The target is a conserved domain protein from Enterobacterales: MKLIYCKFFKKKMPQLESQPFPGKLGKRIFYEISKEAWNFWIVQQTILINEKNIDVSSKENREFLMKKMEDFFFLK

The starting binder is an antibody Fv: VH: QVQLVQSGAEVKKPGASVKVSCKAFGYTFTDHNIHWVRQAPGQGLEWVGWIDPKHDTTRYAQKFQGRVTMTRDTSISTAYMELSRLRSDDTAVYYCAREEDDEYYDWLEYWGQGTMVTVSS VL: DIQMTQSPSSVSASVGDRVTIACQASQSVFSEVNWYQQRPGKAPQLLIYKADDLASGVPSRFSGSGSGTDFTLTINSLQPEDFATYYCQQTWMFVWTFGGGTKLEIK

Computed backbone of the complex, before any changes:
């Protein structure tokens, strides 16, 4: 189990087992966000999808969710 | 201009190992992952794995797990792929390619010239 | 691992024809599909990324479409230089996979 400094919880915590999705953001999350913070976002994403009735098959809607994820983890 | 230059052709016997190099030019080597892709004669492309030269982390296709090792030397901007316990069906051209990315996507735009590895008794 | 099933495995066509090549993923890869062209004896070249974006310098007769599991490369009005092998590739899972290839031959 590899530990990383989680930028969301601001302490050393277990890393994800793999990069969760492609691109620069997926890589940043793999190296800077803990498994626990990722799981917390998954709960928040489910709430957001349901509240906004987001069709995740749309490329644009997936990119919208990815932006919300970035804000969730890194925006102060 | 971005360029990847690979080491020359290799002829190996079954059971041996081969190490192919990929020297990068025209960019900051640690800013991009390097992928390895092989192609057996008359066959399609097969992804072998990648290395992140900044973090020295790797991922390999399942069929190569335990036989492939990808390394790098950042002082000479060079990536390496070593394949051990060679068998005749490892005969292929081995390409290195630089990963491009944006915020949510990845692709392979710059490829090395390929290195032919022949495994025969 | 995500399997990419490409069809047809080969196609014969004439200059000026419209050709469609299909690629099916074993599970959703969203829009994380790239297409490559490979001429004999050469390294592959990026043709399309993000399922439908043309790479720099690629003629507009090429187009990509699809999302989820079903993807299509279309070549309108084939030119002599288009006779090559074409590969789809998924990048959704961190273990990348290529399709088996489609060889486009002159009729």
């Amino acid at each position: 189990m590899k530990l990383i400094y989680c930028k969301f919880f601001k302490k050393k915590m277990p890393q994800l087992e793999s990069q969760p999705f492609p691109g620069k953001l997926g890589k940043r999350i793999f190296y800077e966000i803990s498994k626990e913070a990722w799981n917390f976002w998954i709960v928040q994403q489910t709430i957001l999808i349901n509240e906004k009735n987001i069709d995740v098959s749309s490329k644009e809607n997936r990119e919208f969710l990815m932006k919300k994820m970035e804000d969730f983890f890194f925006l102060k | 201009q971005v360029q990847l230059v690979q080491s020359g052709a290799e002829v190996k016997k079954p059971g041996a190992s081969v190490k192919v190099s990929c020297k990068a030019f025209g960019y900051t080597f640690t800013d991009h992952n390097i992928h390895w892709v092989r192609q057996a004669p008359g066959q399609g492309l097969e992804w072998v794995g990648w290395i992140d030269p900044k973090h020295d982390t790797t991922r390999y296709a399942q069929k190569f797990q335990g036989r492939v090792t990808m390394t790098r030397d950042t002082s000479i901007s060079t990536a390496y792929m070593e394949l051990s316990r060679l068998r005749s069906d490892d005969t292929a051209v081995y390409y290195c390619a630089r990963e491009e990315d944006d915020e949510y996507y990845d692709w392979l735009e710059y490829w090395g010239q390929g290195t032919m590895v022949t495994v025969s008794s | 691992d995500i399997q990419m099933t490409q069809s047809p495995s080969s196609v014969s066509a004439s200059v000026g024809d419209r050709v469609t090549i299909a690629c099916q993923a074993s599970q959703s890869v969203f829009s994380e599909v790239n297409w490559y062209q490979q001429r004999p004896g050469k390294a592959p070249q990026l043709l399309i990324y993000k399922a439908d974006d043309l790479a720099s310098g690629v003629p507009s007769r090429f187009s990509g479409s699809g999302s989820g599991t079903d993807f299509t490369l279309t070549i309108n009005s084939l030119q002599p230089e288009d006779f090559a092998t074409y590969y789809c590739q998924q990048t959704w899972m961190f273990v990348w996979t290529f399709g088996g290839g489609t060889k486009l031959e002159i009729k």

Residues are numbered sequentially along each chain. The site centers on a target loop, S18 to G23, and the helical residues K24, L25, K27 and Y31 that follow it. A second target segment contributes S57, K59, R62, E63 and M66. Heavy-chain CDR-H3 spans both segments, CDR-H2 meets target Y31, and the light chain touches the loop and the region around target K59. All structures and binding outcomes here are computational predictions, not measurements.

## Heavy-chain Y105->Q

In CDR-H3, Y105 forms a hydrogen bond with target E63. With glutamine in its place, the modelled interaction gets much weaker. The candidate has no reliable pose, but a shorter side chain may be unable to reach E63 or fill the space of the ring.

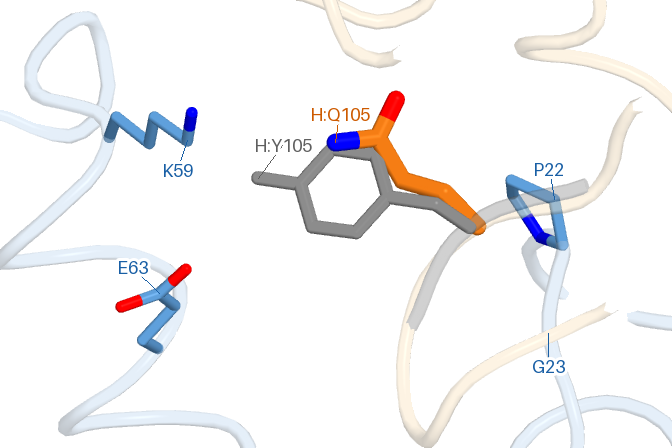
Heavy-chain Y105->Q, with the old side chain in gray, the new one in orange, and target P22, G23, K59 and E63 in blue. In every panel, a dashed line is a polar contact in that particular model; a bond that most other predictions lack is treated as absent in the text.

## Heavy-chain D101->Y and light-chain F30->W

Heavy-chain D101 lies against target K24 and forms a salt bridge with K27, while light-chain F30 rests on target R62. Enlarging both is predicted to weaken binding. The resulting geometry is uncertain, and either the lost charge or the added bulk could be responsible.

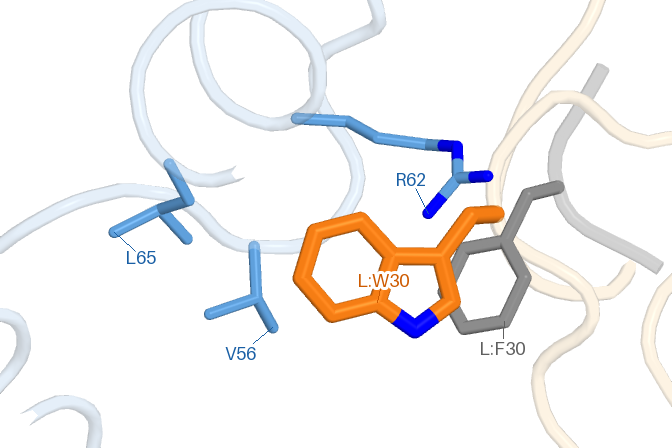
Light-chain F30->W beside target V56, R62 and L65.

## Heavy-chain D106->L

D106 in CDR-H3 touches target P22, hydrogen-bonds to the G23 backbone and pairs with K27. Leucine leaves predicted binding about the same and is not adopted.

L106 lies against P22 and G23, and the pose shifts. Target K27 trades heavy-chain E99 for heavy-chain N33 and D52, while target Y31 loses two hydrogen bonds. These gains and losses may roughly cancel.

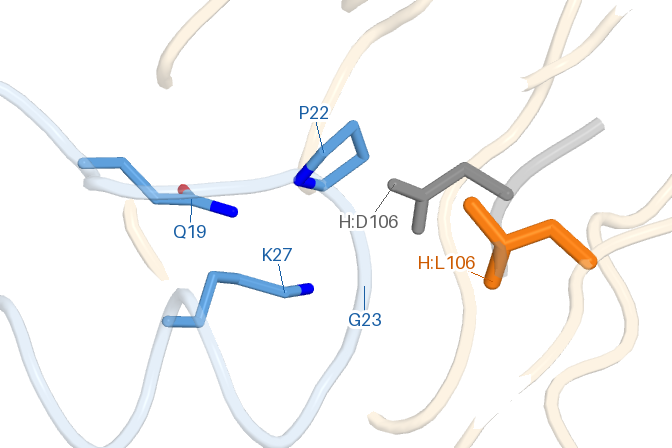
Heavy-chain D106->L with target Q19, P22, G23 and K27.

## Heavy-chain Y104->P

From CDR-H3, Y104 touches both target segments, at L25, E63 and M66. Proline is strongly disfavored by the calculation, and no dependable pose emerges. It probably removes the packing of the ring and constrains the loop beside its backbone hydrogen bonds to the target.

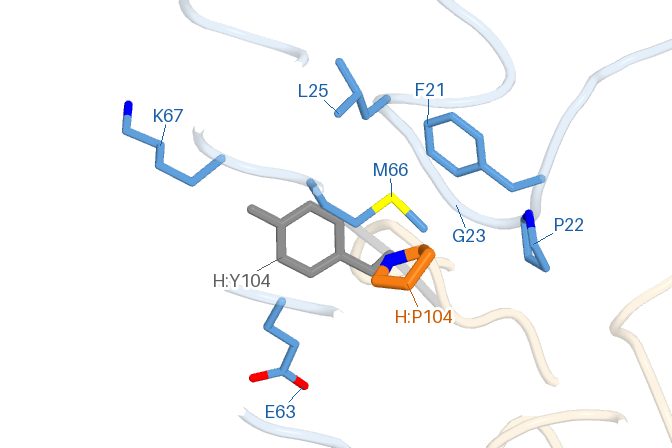
Heavy-chain Y104->P laid onto the parent's pose, with target residues including L25, E63 and M66.

## Heavy-chain E103->Y

E103 makes backbone-to-backbone hydrogen bonds with target K24 and L25, touches L25, and sits near the like charge of E70. Tyrosine is predicted to weaken binding sharply. The complex cannot be modelled with confidence, but any relief of repulsion seems outweighed, perhaps by the difficulty of fitting a ring here.

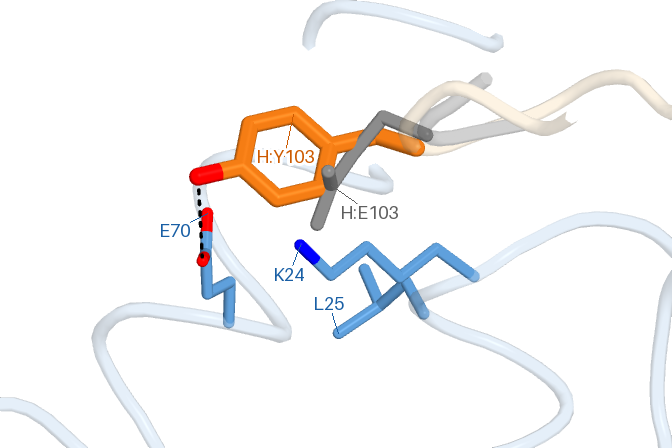
Heavy-chain E103->Y near target K24, L25 and E70.

## Heavy-chain D101->E

This mutation lengthens the acid that contacts target K24 and K27 by one methylene. The modelled interaction is essentially unchanged, and the parent sequence stays. E101 keeps the K27 salt bridge and lies along G23, K24 and K27. Heavy-chain H55 gains a hydrogen bond to target Y31 as heavy-chain D106 loses its bridge to K27, so either acid appears to serve.

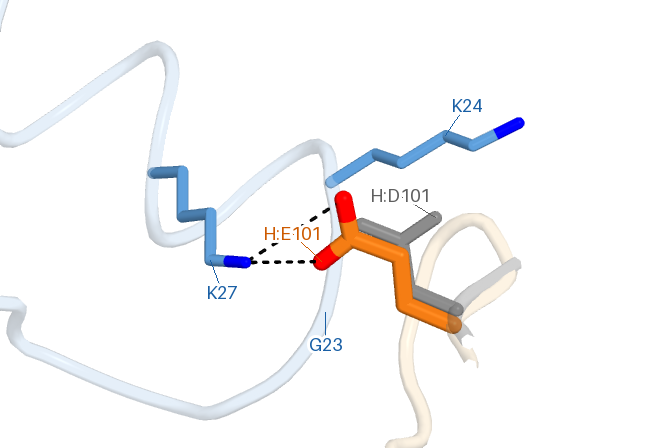
Heavy-chain D101->E with target G23, K24 and K27.

## Light-chain F94->D

In CDR-L3, the ring of F94 rests against target S18. Aspartate is strongly favored by the calculation, and this candidate becomes the parent sequence.

D94 touches target Q19 and hydrogen-bonds to its backbone. Heavy-chain R59, D101 and Y105 also gain contacts with target S18, K24 and K59, respectively. A small hydrogen-bond acceptor probably suits this polar stretch of loop better than a hydrophobic ring.

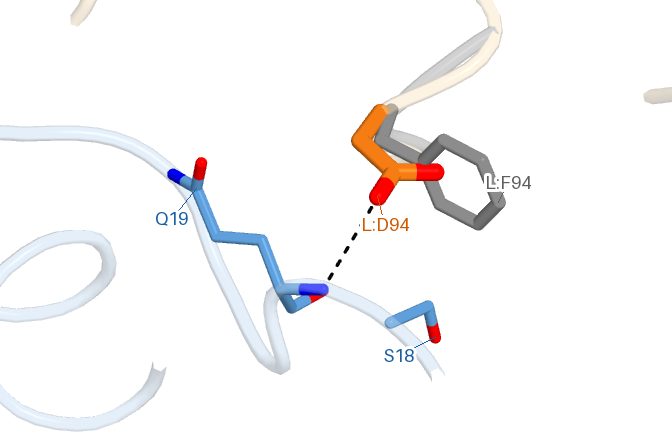
Light-chain F94->D beside target S18 and Q19.

## Heavy-chain Y105->V

Y105 now lies against target K59 as well as bonding to E63. Valine makes the modelled interaction weaker. It only grazes target P22 and G23, losing both of the tyrosine's partners. Together with the glutamine result, this suggests that the position needs a long aromatic side chain with a polar tip.

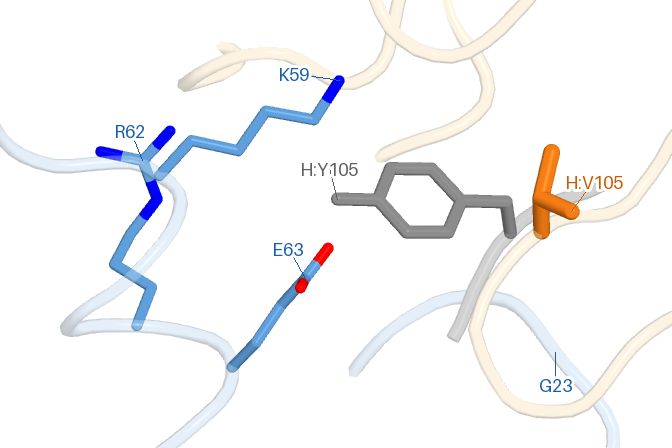
Heavy-chain Y105->V with target G23, K59, R62 and E63.

## Heavy-chain D102->E

D102 in CDR-H3 meets target K24 through a backbone-to-backbone hydrogen bond. Glutamate is disfavored by the calculation, although that bond survives. Neighboring D101 loses its hydrogen bond and salt bridge to K24, and heavy-chain R59 leaves target S18. The direct contact does not explain the result; aspartate may help to shape the loop.

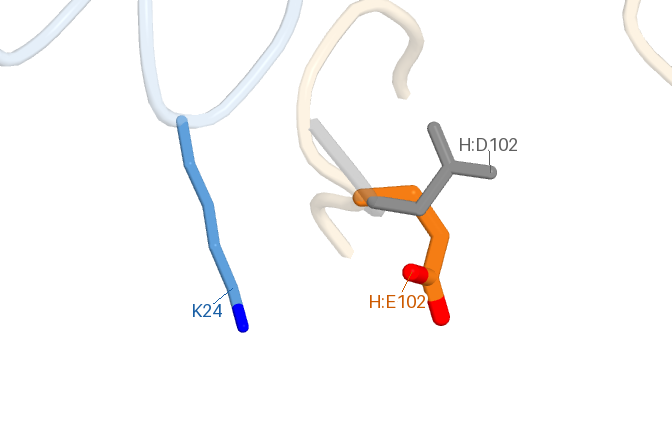
Heavy-chain D102->E next to target K24.

## Heavy-chain R59->L and E99->W

R59 in CDR-H2 bonds to the backbone of target E17 and touches S18, while E99 in CDR-H3 forms a salt bridge with target K27. Replacing both is predicted to weaken binding greatly, and the pose becomes uncertain. Hydrophobic side chains presumably cannot stand in for these charged ones, though the cost cannot be divided between the mutations.

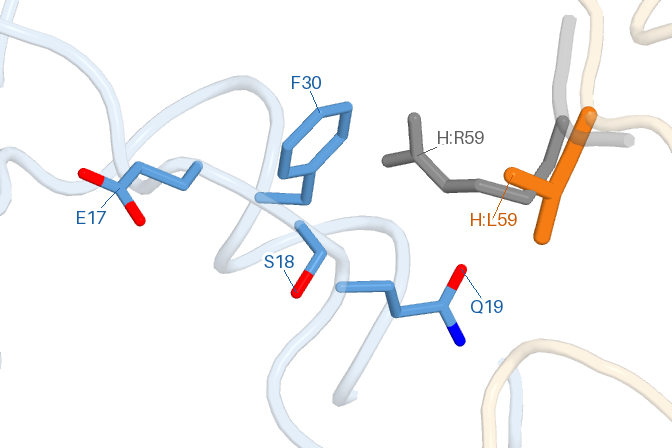
Heavy-chain R59->L with target E17, S18, Q19 and F30.

## Light-chain W92->F

W92 in CDR-L3 sits against target F21 and P22. Phenylalanine makes little difference to predicted binding and is not carried forward. The smaller ring only brushes F21, P22 and R62. Heavy-chain Y104 gains a bond to the target K67 backbone, and heavy-chain Y105 leaves target K59. Close packing by the indole appears dispensable.

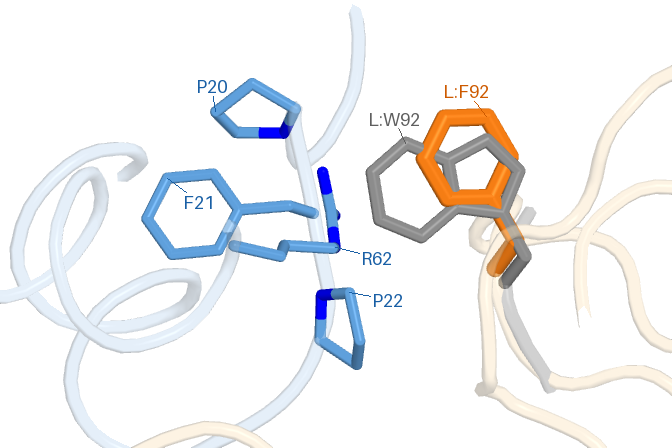
Light-chain W92->F near target P20, F21, P22 and R62.

## Heavy-chain T57->L and D102->S

T57 in CDR-H2 touches target F30 and hydrogen-bonds to Y31, and D102 pairs with the target K24 backbone. With both mutations, the modelled interaction gets much weaker. L57 keeps the contact with target F30 but has no hydroxyl for Y31, while S102 retains the backbone bond. The missing hydroxyl and a change in CDR-H3 shape could each contribute.

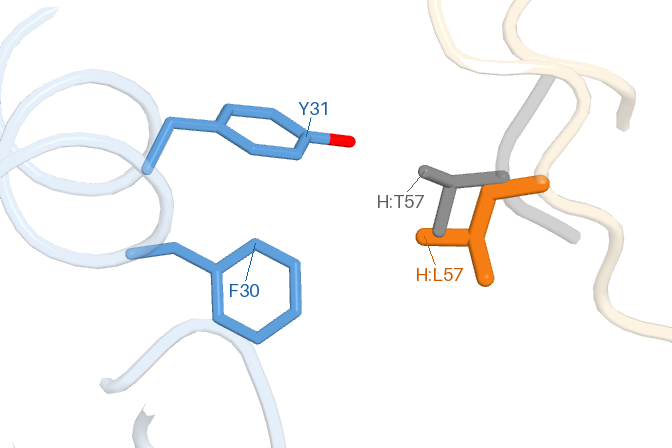
Heavy-chain T57->L beside target F30 and Y31.

## Heavy-chain D102->L

Here the residue that bonds to the target K24 backbone becomes hydrophobic. The calculation disfavors this candidate. The backbone bond again persists, and heavy-chain D101 and R59 lose the same contacts as with glutamate. Since an acidic and a nonpolar replacement both fall short, the particular geometry of aspartate probably matters more than charge alone.

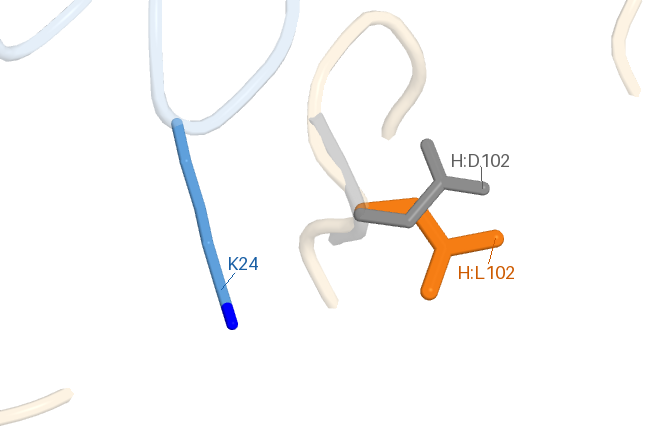
Heavy-chain D102->L next to target K24.

## Heavy-chain T57->D

This candidate changes only the threonine that contacts target F30 and Y31. Aspartate is predicted to weaken binding. D57 touches target Y31 and still bonds to it but gives up F30, and target K27 moves from heavy-chain E99 to heavy-chain N33 and D52. Threonine may fit because it offers both a hydroxyl and a small nonpolar surface to the aromatic pair.

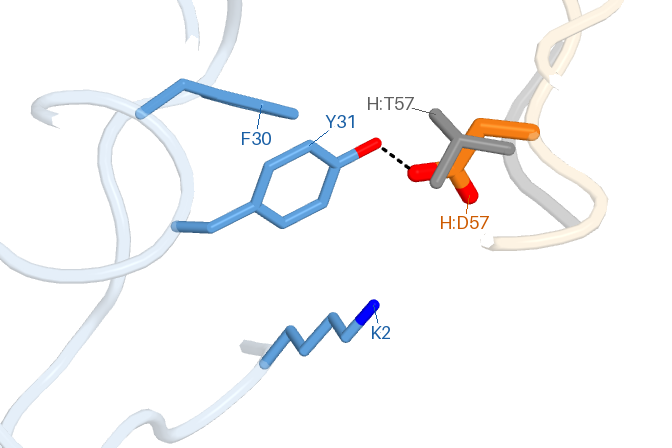
Heavy-chain T57->D with target K2, F30 and Y31.

## Heavy-chain T57->I and E103->H

T57 engages target F30 and Y31, and E103 holds the backbone of target K24 and L25. The pair of mutations is heavily disfavored by the calculation, with no trustworthy pose to inspect. Isoleucine lacks a hydroxyl, and histidine puts a ring where tyrosine fares poorly, but neither effect is isolated here.

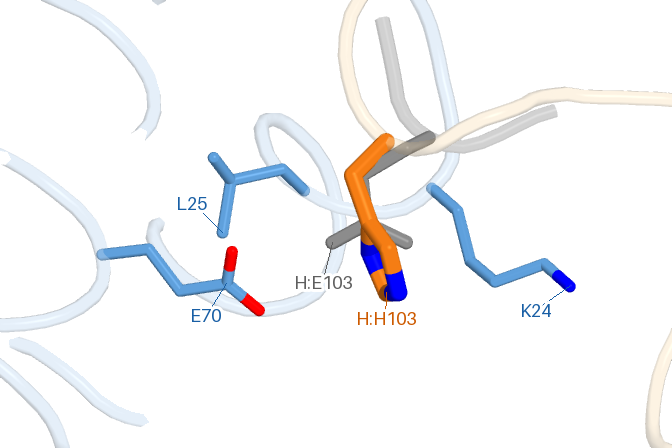
Heavy-chain E103->H near target K24, L25 and E70.

## Heavy-chain D106->S

In the parent sequence, D106 still contacts target P22, the G23 backbone and K27. With serine the modelled interaction gets stronger, and the mutation joins light-chain D94 in the parent sequence.

S106 keeps only the G23 hydrogen bond. Heavy-chain D101 settles against G23 while losing its bonds to target K24, and light-chain D94 reaches target S18. Unlike leucine, serine preserves the backbone bond, and it may ease the crowding of acids around K27, which heavy-chain E99 and D101 already serve.

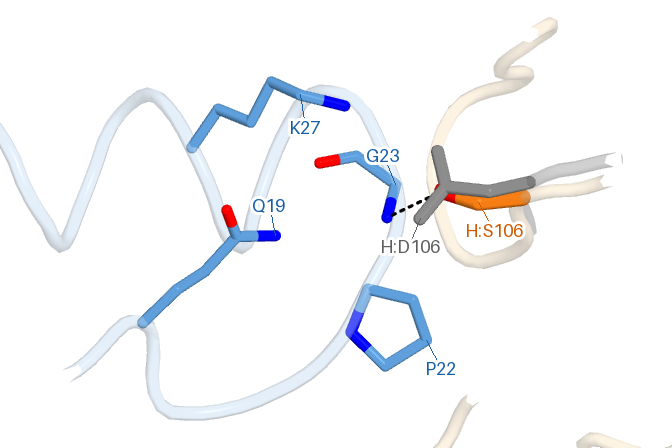
Heavy-chain D106->S with target Q19, P22, G23 and K27.

## Light-chain F30->Y and W92->Y

F30 in CDR-L1 rests on target R62, and W92 on target F21 and P22. The two tyrosines are predicted to strengthen binding, and both enter the parent sequence.

Y30 reaches target V56 as well as R62, whereas Y92 only skims P20, F21, P22 and R62. Heavy-chain E103 loses its packing against target L25. The broader contact at light-chain position 30 is a plausible source of the gain, but neither mutation is tested alone.

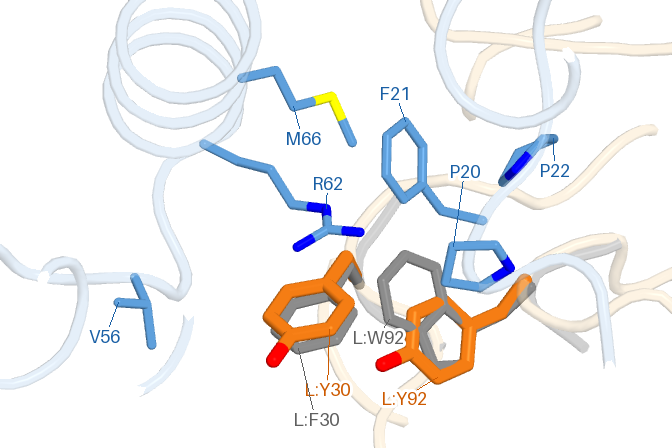
Light-chain W92->Y and F30->Y with target P20, F21, P22, V56, R62 and M66.

## Light-chain D94->H

D94 lies against target S18 and Q19 and bonds to the Q19 backbone. Histidine weakens the modelled interaction. H94 touches Q19 and P22 and hydrogen-bonds to Q19, though no longer to its backbone, and heavy-chain T57 loses target F30. A compact carboxylate seems to match this loop better than either ring tried.

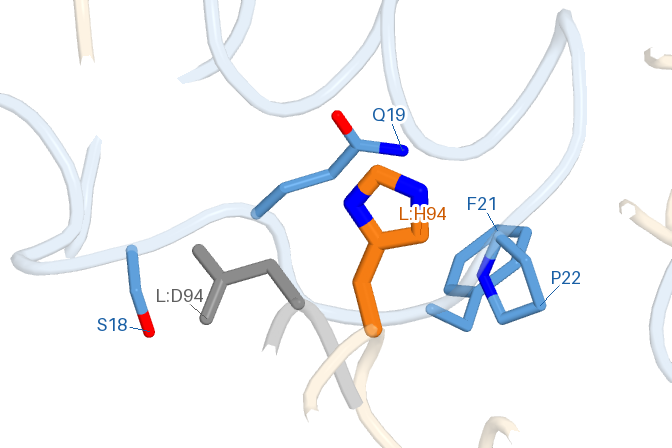
Light-chain D94->H beside target S18, Q19, F21 and P22.

## The resulting design and its interface

The best candidate carries heavy-chain D106->S and light-chain F30->Y, W92->Y and F94->D. Its interface is modelled with confidence, and the calculation favors it far above the starting binder.

Its sequence is: VH: QVQLVQSGAEVKKPGASVKVSCKAFGYTFTDHNIHWVRQAPGQGLEWVGWIDPKHDTTRYAQKFQGRVTMTRDTSISTAYMELSRLRSDDTAVYYCAREEDDEYYSWLEYWGQGTMVTVSS VL: DIQMTQSPSSVSASVGDRVTIACQASQSVYSEVNWYQQRPGKAPQLLIYKADDLASGVPSRFSGSGSGTDFTLTINSLQPEDFATYYCQQTYMDVWTFGGGTKLEIK

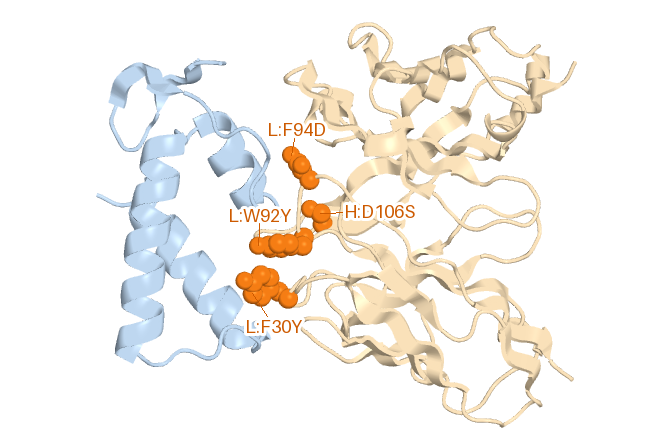
The final complex, with the target in pale blue, the binder in pale orange, and side chains that differ from the start as orange spheres.

The predictions favor a binder that recognizes this target's exposed backbone. Light-chain D94 bonds to target Q19, heavy-chain S106 to G23, and the main chain of heavy-chain D102 and E103 to K24 and L25. Small polar side chains are preferred at the first two positions, and the original acids at the other two, even with target E70 nearby.

Around this core, the calculation favors tyrosines at heavy-chain 104 and 105 against target L25, E63 and M66, and threonine at heavy-chain 57 against target F30 and Y31. The favored designs keep acids at heavy-chain 99 and 101 for target K27, with either length tolerated at 101. Light-chain 92 accepts a smaller aromatic ring, and tyrosines at light-chain 30 and 92 are favored as a pair.

The predictions argue against rings at light-chain 94 or heavy-chain 103, proline at heavy-chain 104, and shorter side chains at heavy-chain 105. They also disfavor the replacements tried at heavy-chain 57 and 102, even one as conservative as aspartate to glutamate.